# Fitting a minibinder to a YdhG-like protein

Let's begin with an 81-residue minibinder that lays two helices against its target, a YdhG-like domain-containing protein from Gammaproteobacteria.

The target: MTSKKFNSVEDYLSSLDSKQGNTLRDVIDVILKNFPDLDCKLSWNVPQICRGSDYVFGVSALKNHLALAPWSAKVVEDFKARLESEGYIVKKNLFQIPNDWKIDEKLLTDLVTARIAELD

The starting design: NQEEEEKEKEMEELFEKMMELMLKRAKEKGMSEDEVKEIMMSAMQQMFKIFSETGSLKEALRYLIKNAEDKDLIEVAKELL

Co-folded model of the target and the binder:
Amino acid sequence: MTSKKFNSVEDYLSSLDSKQGNTLRDVIDVILKNFPDLDCKLSWNVPQICRGSDYVFGVSALKNHLALAPWSAKVVEDFKARLESEGYIVKKNLFQIPNDWKIDEKLLTDLVTARIAELD
Amino acid sequence: NQEEEEKEKEMEELFEKMMELMLKRAKEKGMSEDEVKEIMMSAMQQMFKIFSETGSLKEALRYLIKNAEDKDLIEVAKELL
Repeated sequence: MTSKKFNSVEDYLSSLDSKQGNTLRDVIDVILKNFPDLDCKLSWNVPQICRGSDYVFGVSALKNHLALAPWSAKVVEDFKARLESEGYIVKKNLFQIPNDWKIDEKLLTDLVTARIAELD
Repeated sequence: NQEEEEKEKEMEELFEKMMELMLKRAKEKGMSEDEVKEIMMSAMQQMFKIFSETGSLKEALRYLIKNAEDKDLIEVAKELL
């Protein structure tokens, strides 16, 4: 079985169910608004928010949910108690959000701030 | 720089091969594609960290063989080492 390869962030987002695409677009937009020195590119066949050559935050859509992946197992571990108390399923390098997630701007900002602190 | 870009391209190509093998094993076992993709997102970050520290794709694969929890991922990493 071969998976589809995408050519751009917009190519990826447009391929998704509209609810998933709109949610991931909103996640990306919130992060870029709050961290204007970051850029979003397609890498590893999913959208990746980067500071130059440093990966900061990845997003992807799965069949039944969305995945948000700070580029640090340490950041995920540091936020695990908060995430689980708020009802998220947390994995080693990512946590899951529903397809129609109500954007939690403070959470996104806090995660990206923690990751940026590791890079500085 | 050109050397760093070439190595990242090699890592992405390796990742694509690993994803293909993992999806094939999932189909044979009736395993969820979502589960495979989540495993692979975690593997990607771990491999990239080791690659960034060592410059070596083989060290990234050795890391997965030692540290991954998923048996299929371990076996796929062994096949490509």

On the binder's first helix, M11, E12 and F15 gather around target W44, while E8 and E16 reach target Y55 and K5. The second helix runs from D34 and E38, beside target L62, to Q45 and F48, against target W71. Every structure and binding outcome here comes from computer prediction, with nothing measured. Each variant is built on the running best and compared with it.

## 1. E8D, E12D and F48I

With E8D, E12D and F48I, the modelled interaction gets much weaker. Binder positions 8 and 48 both lose target Y55, and position 12 moves its hydrogen bond from target S43 to W44. The shorter side chains may lack reach, though we cannot blame any one mutation.

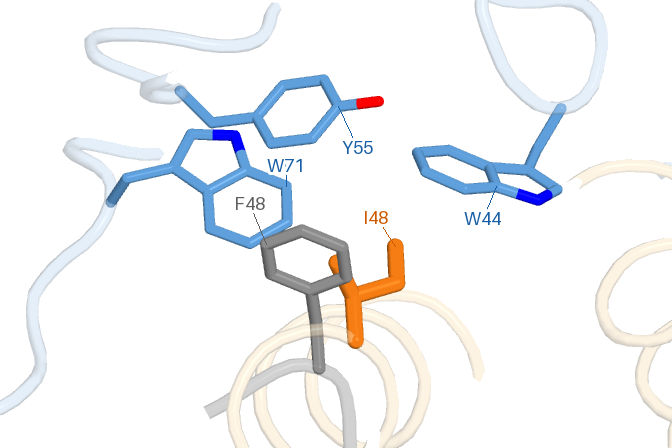
F48I near target W44, Y55 and W71, with the old side chain gray, the new one orange and target residues blue. Dashes in these pictures mark polar contacts in a single prediction; the text counts only contacts that most of the models share.

## 2. M44A

M44A leaves predicted binding about the same. Alanine keeps target W44 but gives up W71, while binder E12 gains a hydrogen bond to the W44 backbone. Methionine's length seems dispensable, but we stay with the starting design.

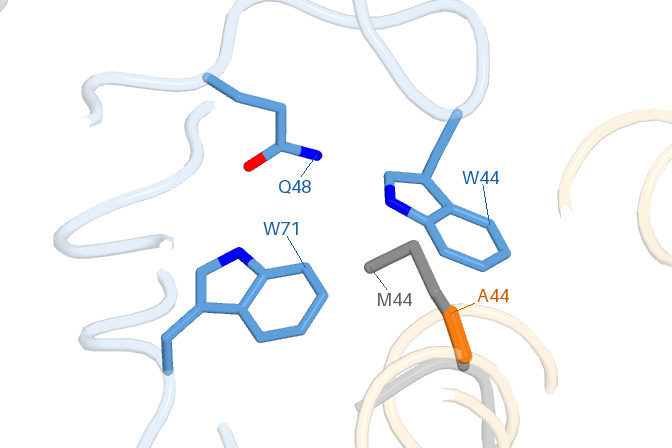
M44A near target W44, Q48 and W71.

## 3. E16W and F48L

Together, E16W and F48L are predicted to diminish binding sharply. Tryptophan trades a salt bridge with target K5 for packing against M1, K5 and N45. Leucine touches the same target aromatics as phenylalanine, so the cost could lie in the lost charge pair, the lost ring, or both.

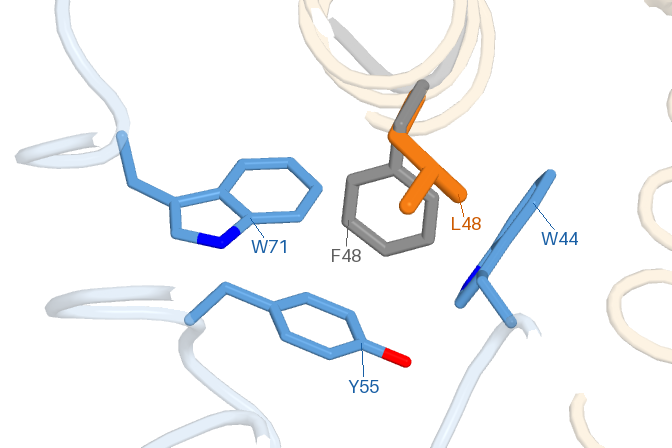
F48L among target W44, Y55 and W71.

## 4. M44Y and Q45A

The variant carrying M44Y and Q45A is predicted to bind far more weakly. Tyrosine keeps methionine's partners, target W44 and W71. Alanine still touches W71 but cannot supply glutamine's hydrogen bonds to target N93 and the P70 backbone. Lost reach at 45 or extra bulk at 44 might be responsible.

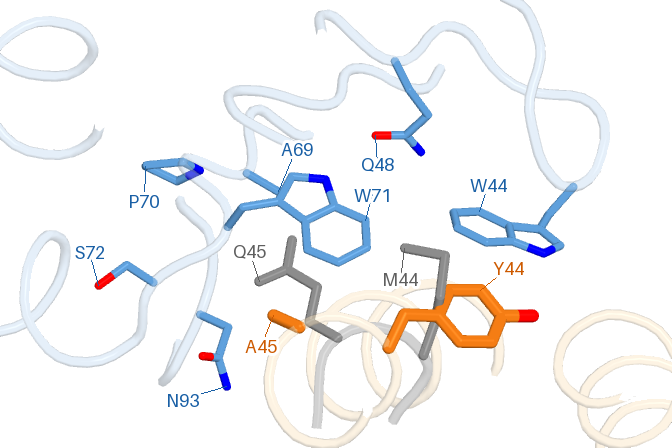
Q45A and M44Y near target W44, P70, W71 and N93.

## 5. E12D and F15I

Pair E12D with F15I, and the modelled interaction gets weaker. Aspartate hydrogen-bonds to target W44 instead of S43 and stops packing against the tryptophan. Isoleucine retains contact with W44, while binder M44 loses target W71. A looser fit around these rings is one possible reading.

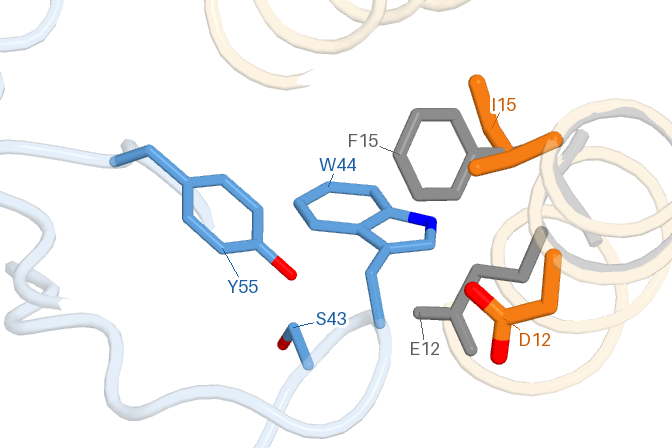
E12D and F15I near target S43, W44 and Y55.

## 6. M44S and Q45W

M44S with Q45W is predicted to diminish binding greatly. Serine loses target W71. The new tryptophan touches that ring but drops glutamine's hydrogen bonds, and binder M41 picks up target V59. Since alanine is tolerated at 44, suspicion leans toward the bulk at 45.

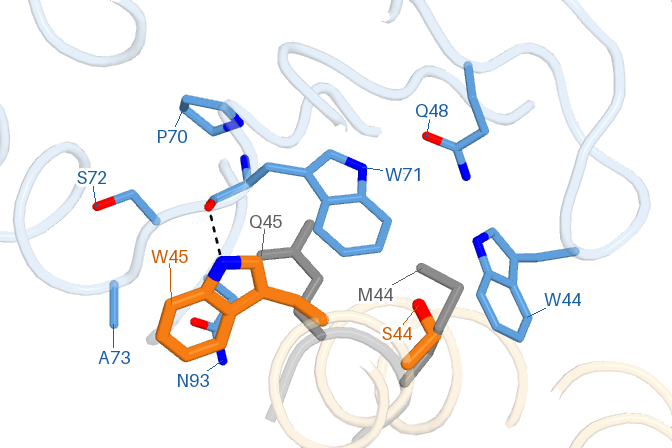
Q45W and M44S near target W44, P70, W71 and N93.

## 7. Q46E

Q46E alone is predicted to boost binding. Where glutamine simply rests against target K92, glutamate forms a salt bridge with it. It also hydrogen-bonds to target N93, as binder Q45 loses its own bond there. A negative charge appears to suit this lysine-bearing loop, and we carry Q46E forward.

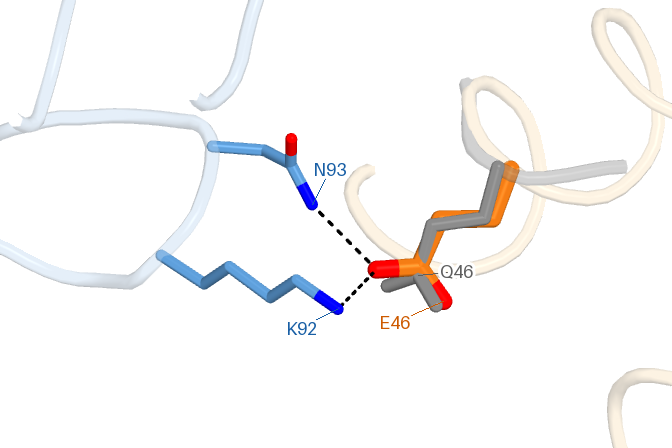
Q46E beside target K92 and N93.

## 8. F15H and F48W

Add F15H and F48W, and the modelled interaction gets stronger. Histidine stays against target W44, and tryptophan keeps target W44, Y55 and W71, perhaps filling the space between them better. Elsewhere, binder E8 gains a salt bridge with target K41, and binder M41 reaches target G58 and V59. Both mutations join the running best and share the credit.

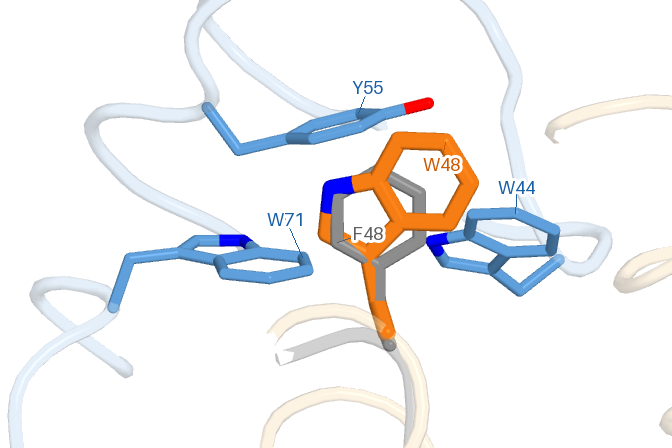
F48W among target W44, Y55 and W71.

## 9. H15F and Q45W

With H15F and Q45W, the design is predicted to bind much more weakly. Position 15 keeps target W44, and tryptophan at 45 even adds target S72 and a hydrogen bond to the W71 backbone. But binder E38 loses packing with target Q96, and binder M41 loses target G58 and V59. The helix may be seated less well.

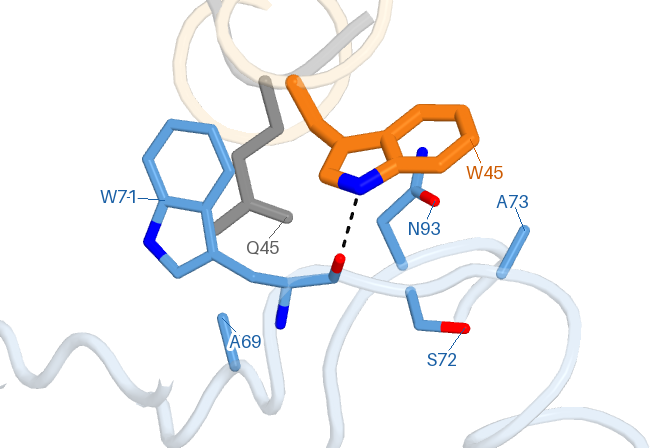
Q45W near target A69, W71, S72 and N93.

## 10. Q45A, E46R and K49Q

Q45A, E46R and K49Q make the modelled interaction far weaker. Alanine keeps target W71, but position 49 loses its packing and backbone hydrogen bond there. Arginine replaces the salt bridge to target K92 with a nearby positive charge. Repulsion is a plausible contributor, though this variant does not isolate it.

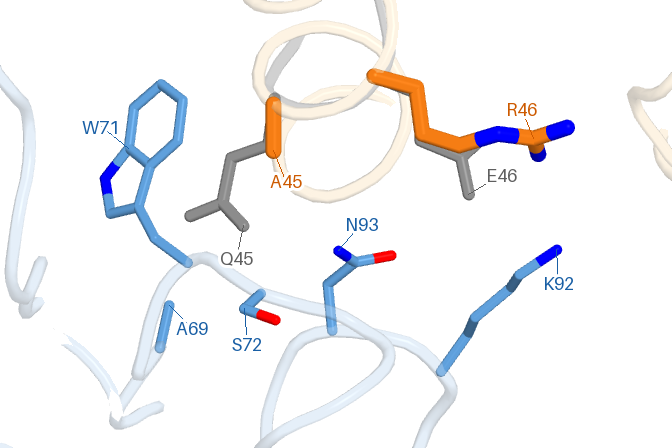
Q45A and E46R near target W71, K92 and N93.

## 11. E4I, E16D and D70S

The combination of E4I, E16D and D70S is predicted to bind more tightly. Aspartate preserves the salt bridge to target K5 and also nestles against it. Position 4 touches target S53 as before, and binder loop position 70 has no lasting target contact either way. The contacts explain little of the gain, and all three mutations enter the running best.

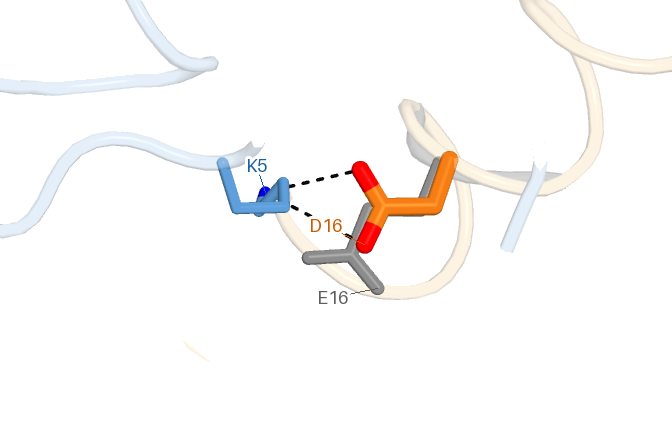
E16D beside target K5.

## 12. E38L and K49P

After E38L and K49P, predicted binding is essentially unchanged. Leucine gives up hydrogen bonds to target H65 and Q96 but stays against L62 and L94, while proline only grazes target W71. Nonpolar contact, including binder M41 newly meeting target A67, may compensate. Neither mutation is kept.

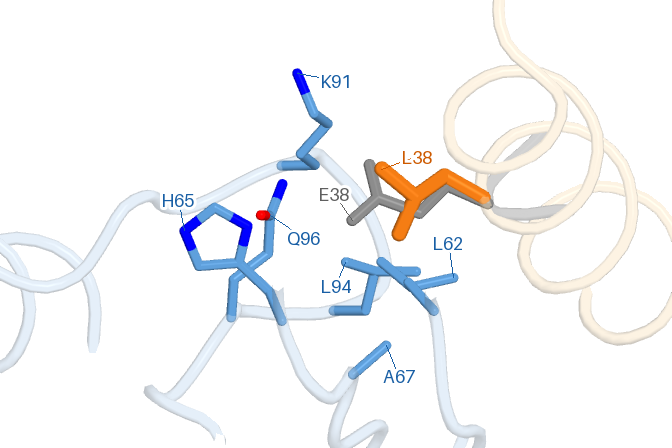
E38L near target L62, H65, L94 and Q96.

## 13. E38L and Q45M

E38L with Q45M also leaves the modelled interaction about level. Leucine makes the same trade as before, and methionine keeps target W71 while adding A69. Position 45 seems to accept a flexible, uncharged chain of roughly glutamine's size. The running best stands.

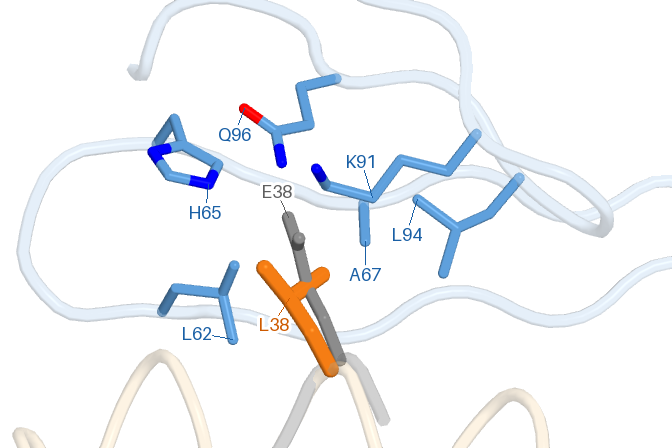
E38L beside target L62, A67, K91 and L94.

## 14. E8F, L23Q and E46W

E8F, L23Q and E46W are predicted to diminish binding. Phenylalanine lies against target S53 and Y55, without the K41 salt bridge or Y55 hydrogen bond. Tryptophan leaves target K92 and N93 for A73. New hydrogen bonds, including one from binder Q23 to target S3, apparently cannot offset the lost charge pairs.

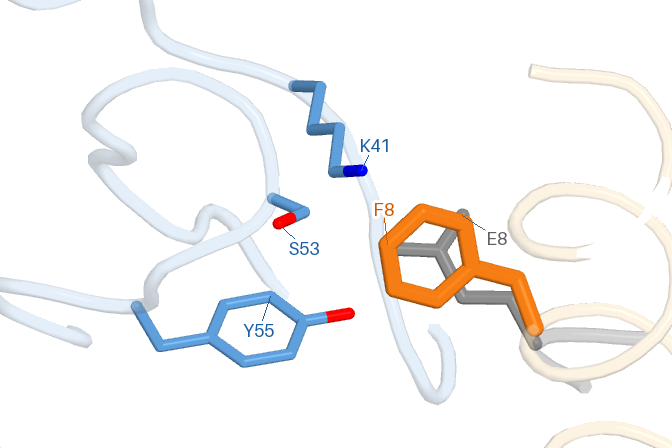
E8F near target K41, S53 and Y55.

## 15. E12V and K49V

With E12V and K49V, the modelled interaction gets much weaker. Valine at 12 still touches target W44 but loses the hydrogen bond to its backbone and the salt bridge to target K5. Valine at 49 lets go of target W71. Because the K49P variant holds level with little W71 contact from that position, E12V seems the likelier cause.

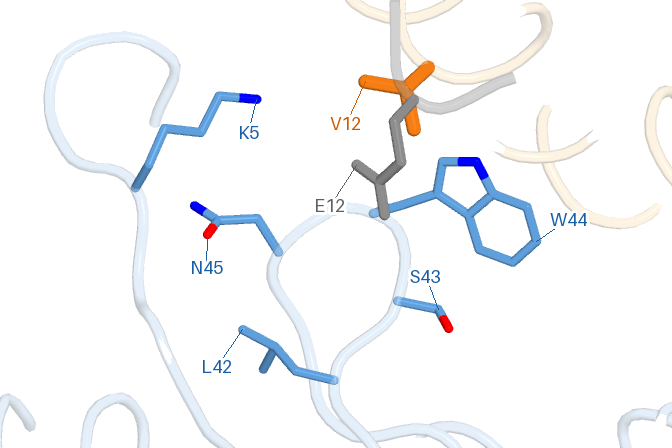
E12V near target K5, S43 and W44.

## 16. Q45K

Q45K by itself is predicted to diminish binding severely. Lysine adds hydrogen bonds to the target backbone at A69, P70 and N93, yet binder K49 loses its hold on target W71. Burying a charge may cost more than the new bonds return, but the contacts alone do not settle it.

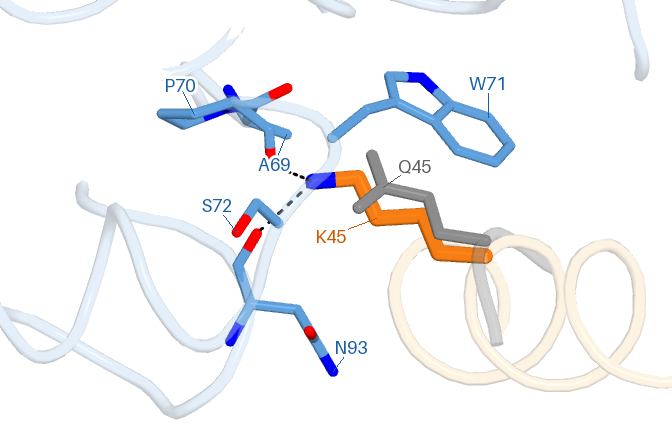
Q45K near target A69, P70, W71 and N93.

## 17. E46D

E46D makes no appreciable difference to predicted binding. Aspartate keeps both the salt bridge to target K92 and the hydrogen bond to target N93, suggesting that charge matters more here than length. We retain glutamate.

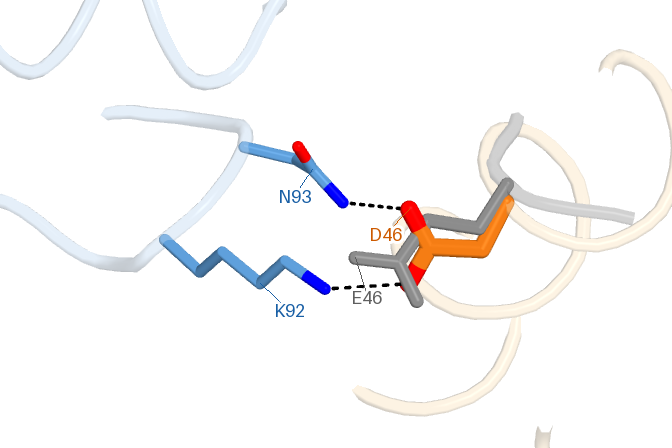
E46D beside target K92 and N93.

## What this target wants

The overall best is variant 11, which carries E4I, F15H, E16D, Q46E, F48W and D70S. It is predicted to bind far more tightly than the start, with a confidently modelled interface.

Its sequence: NQEIEEKEKEMEELHDKMMELMLKRAKEKGMSEDEVKEIMMSAMQEMWKIFSETGSLKEALRYLIKNAESKDLIEVAKELL

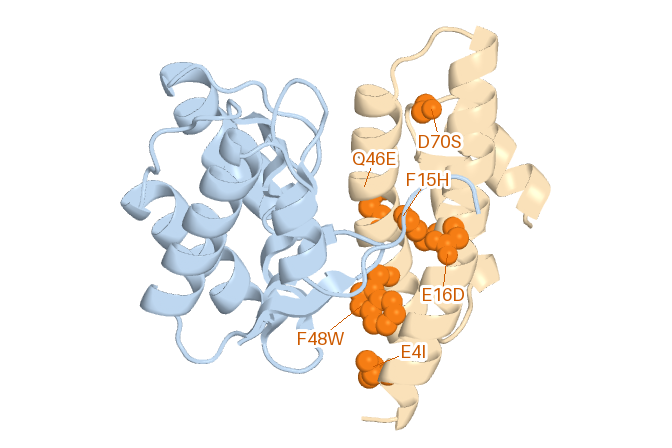
The whole final complex, with the target pale blue, the binder pale orange and side chains that differ from the start as orange spheres.

So what do the predictions favor? At the center, they favor a large aromatic at binder position 48, among target W44, Y55 and W71, with binder M11 and H15 also covering W44. Tryptophan at 48 and histidine at 15 are supported only as a pair. Farther along, binder D34, E38 and M41 hold the target surface around L62 and L94, although leucine appears acceptable at 38.

Around that center, they favor acids facing the target's lysines. The cleanest case is glutamate or aspartate at binder position 46, opposite K92. Combined mutations suggest the same for position 8, opposite K41, and positions 12 and 16, opposite K5.

At binder position 45, they favor a medium-sized, uncharged chain such as glutamine or methionine. They argue against lysine there and, less directly, against alanine or tryptophan. The combined mutations also caution against shortening E12, replacing the ring at 48 with an aliphatic chain, or giving up salt bridges for hydrophobic bulk.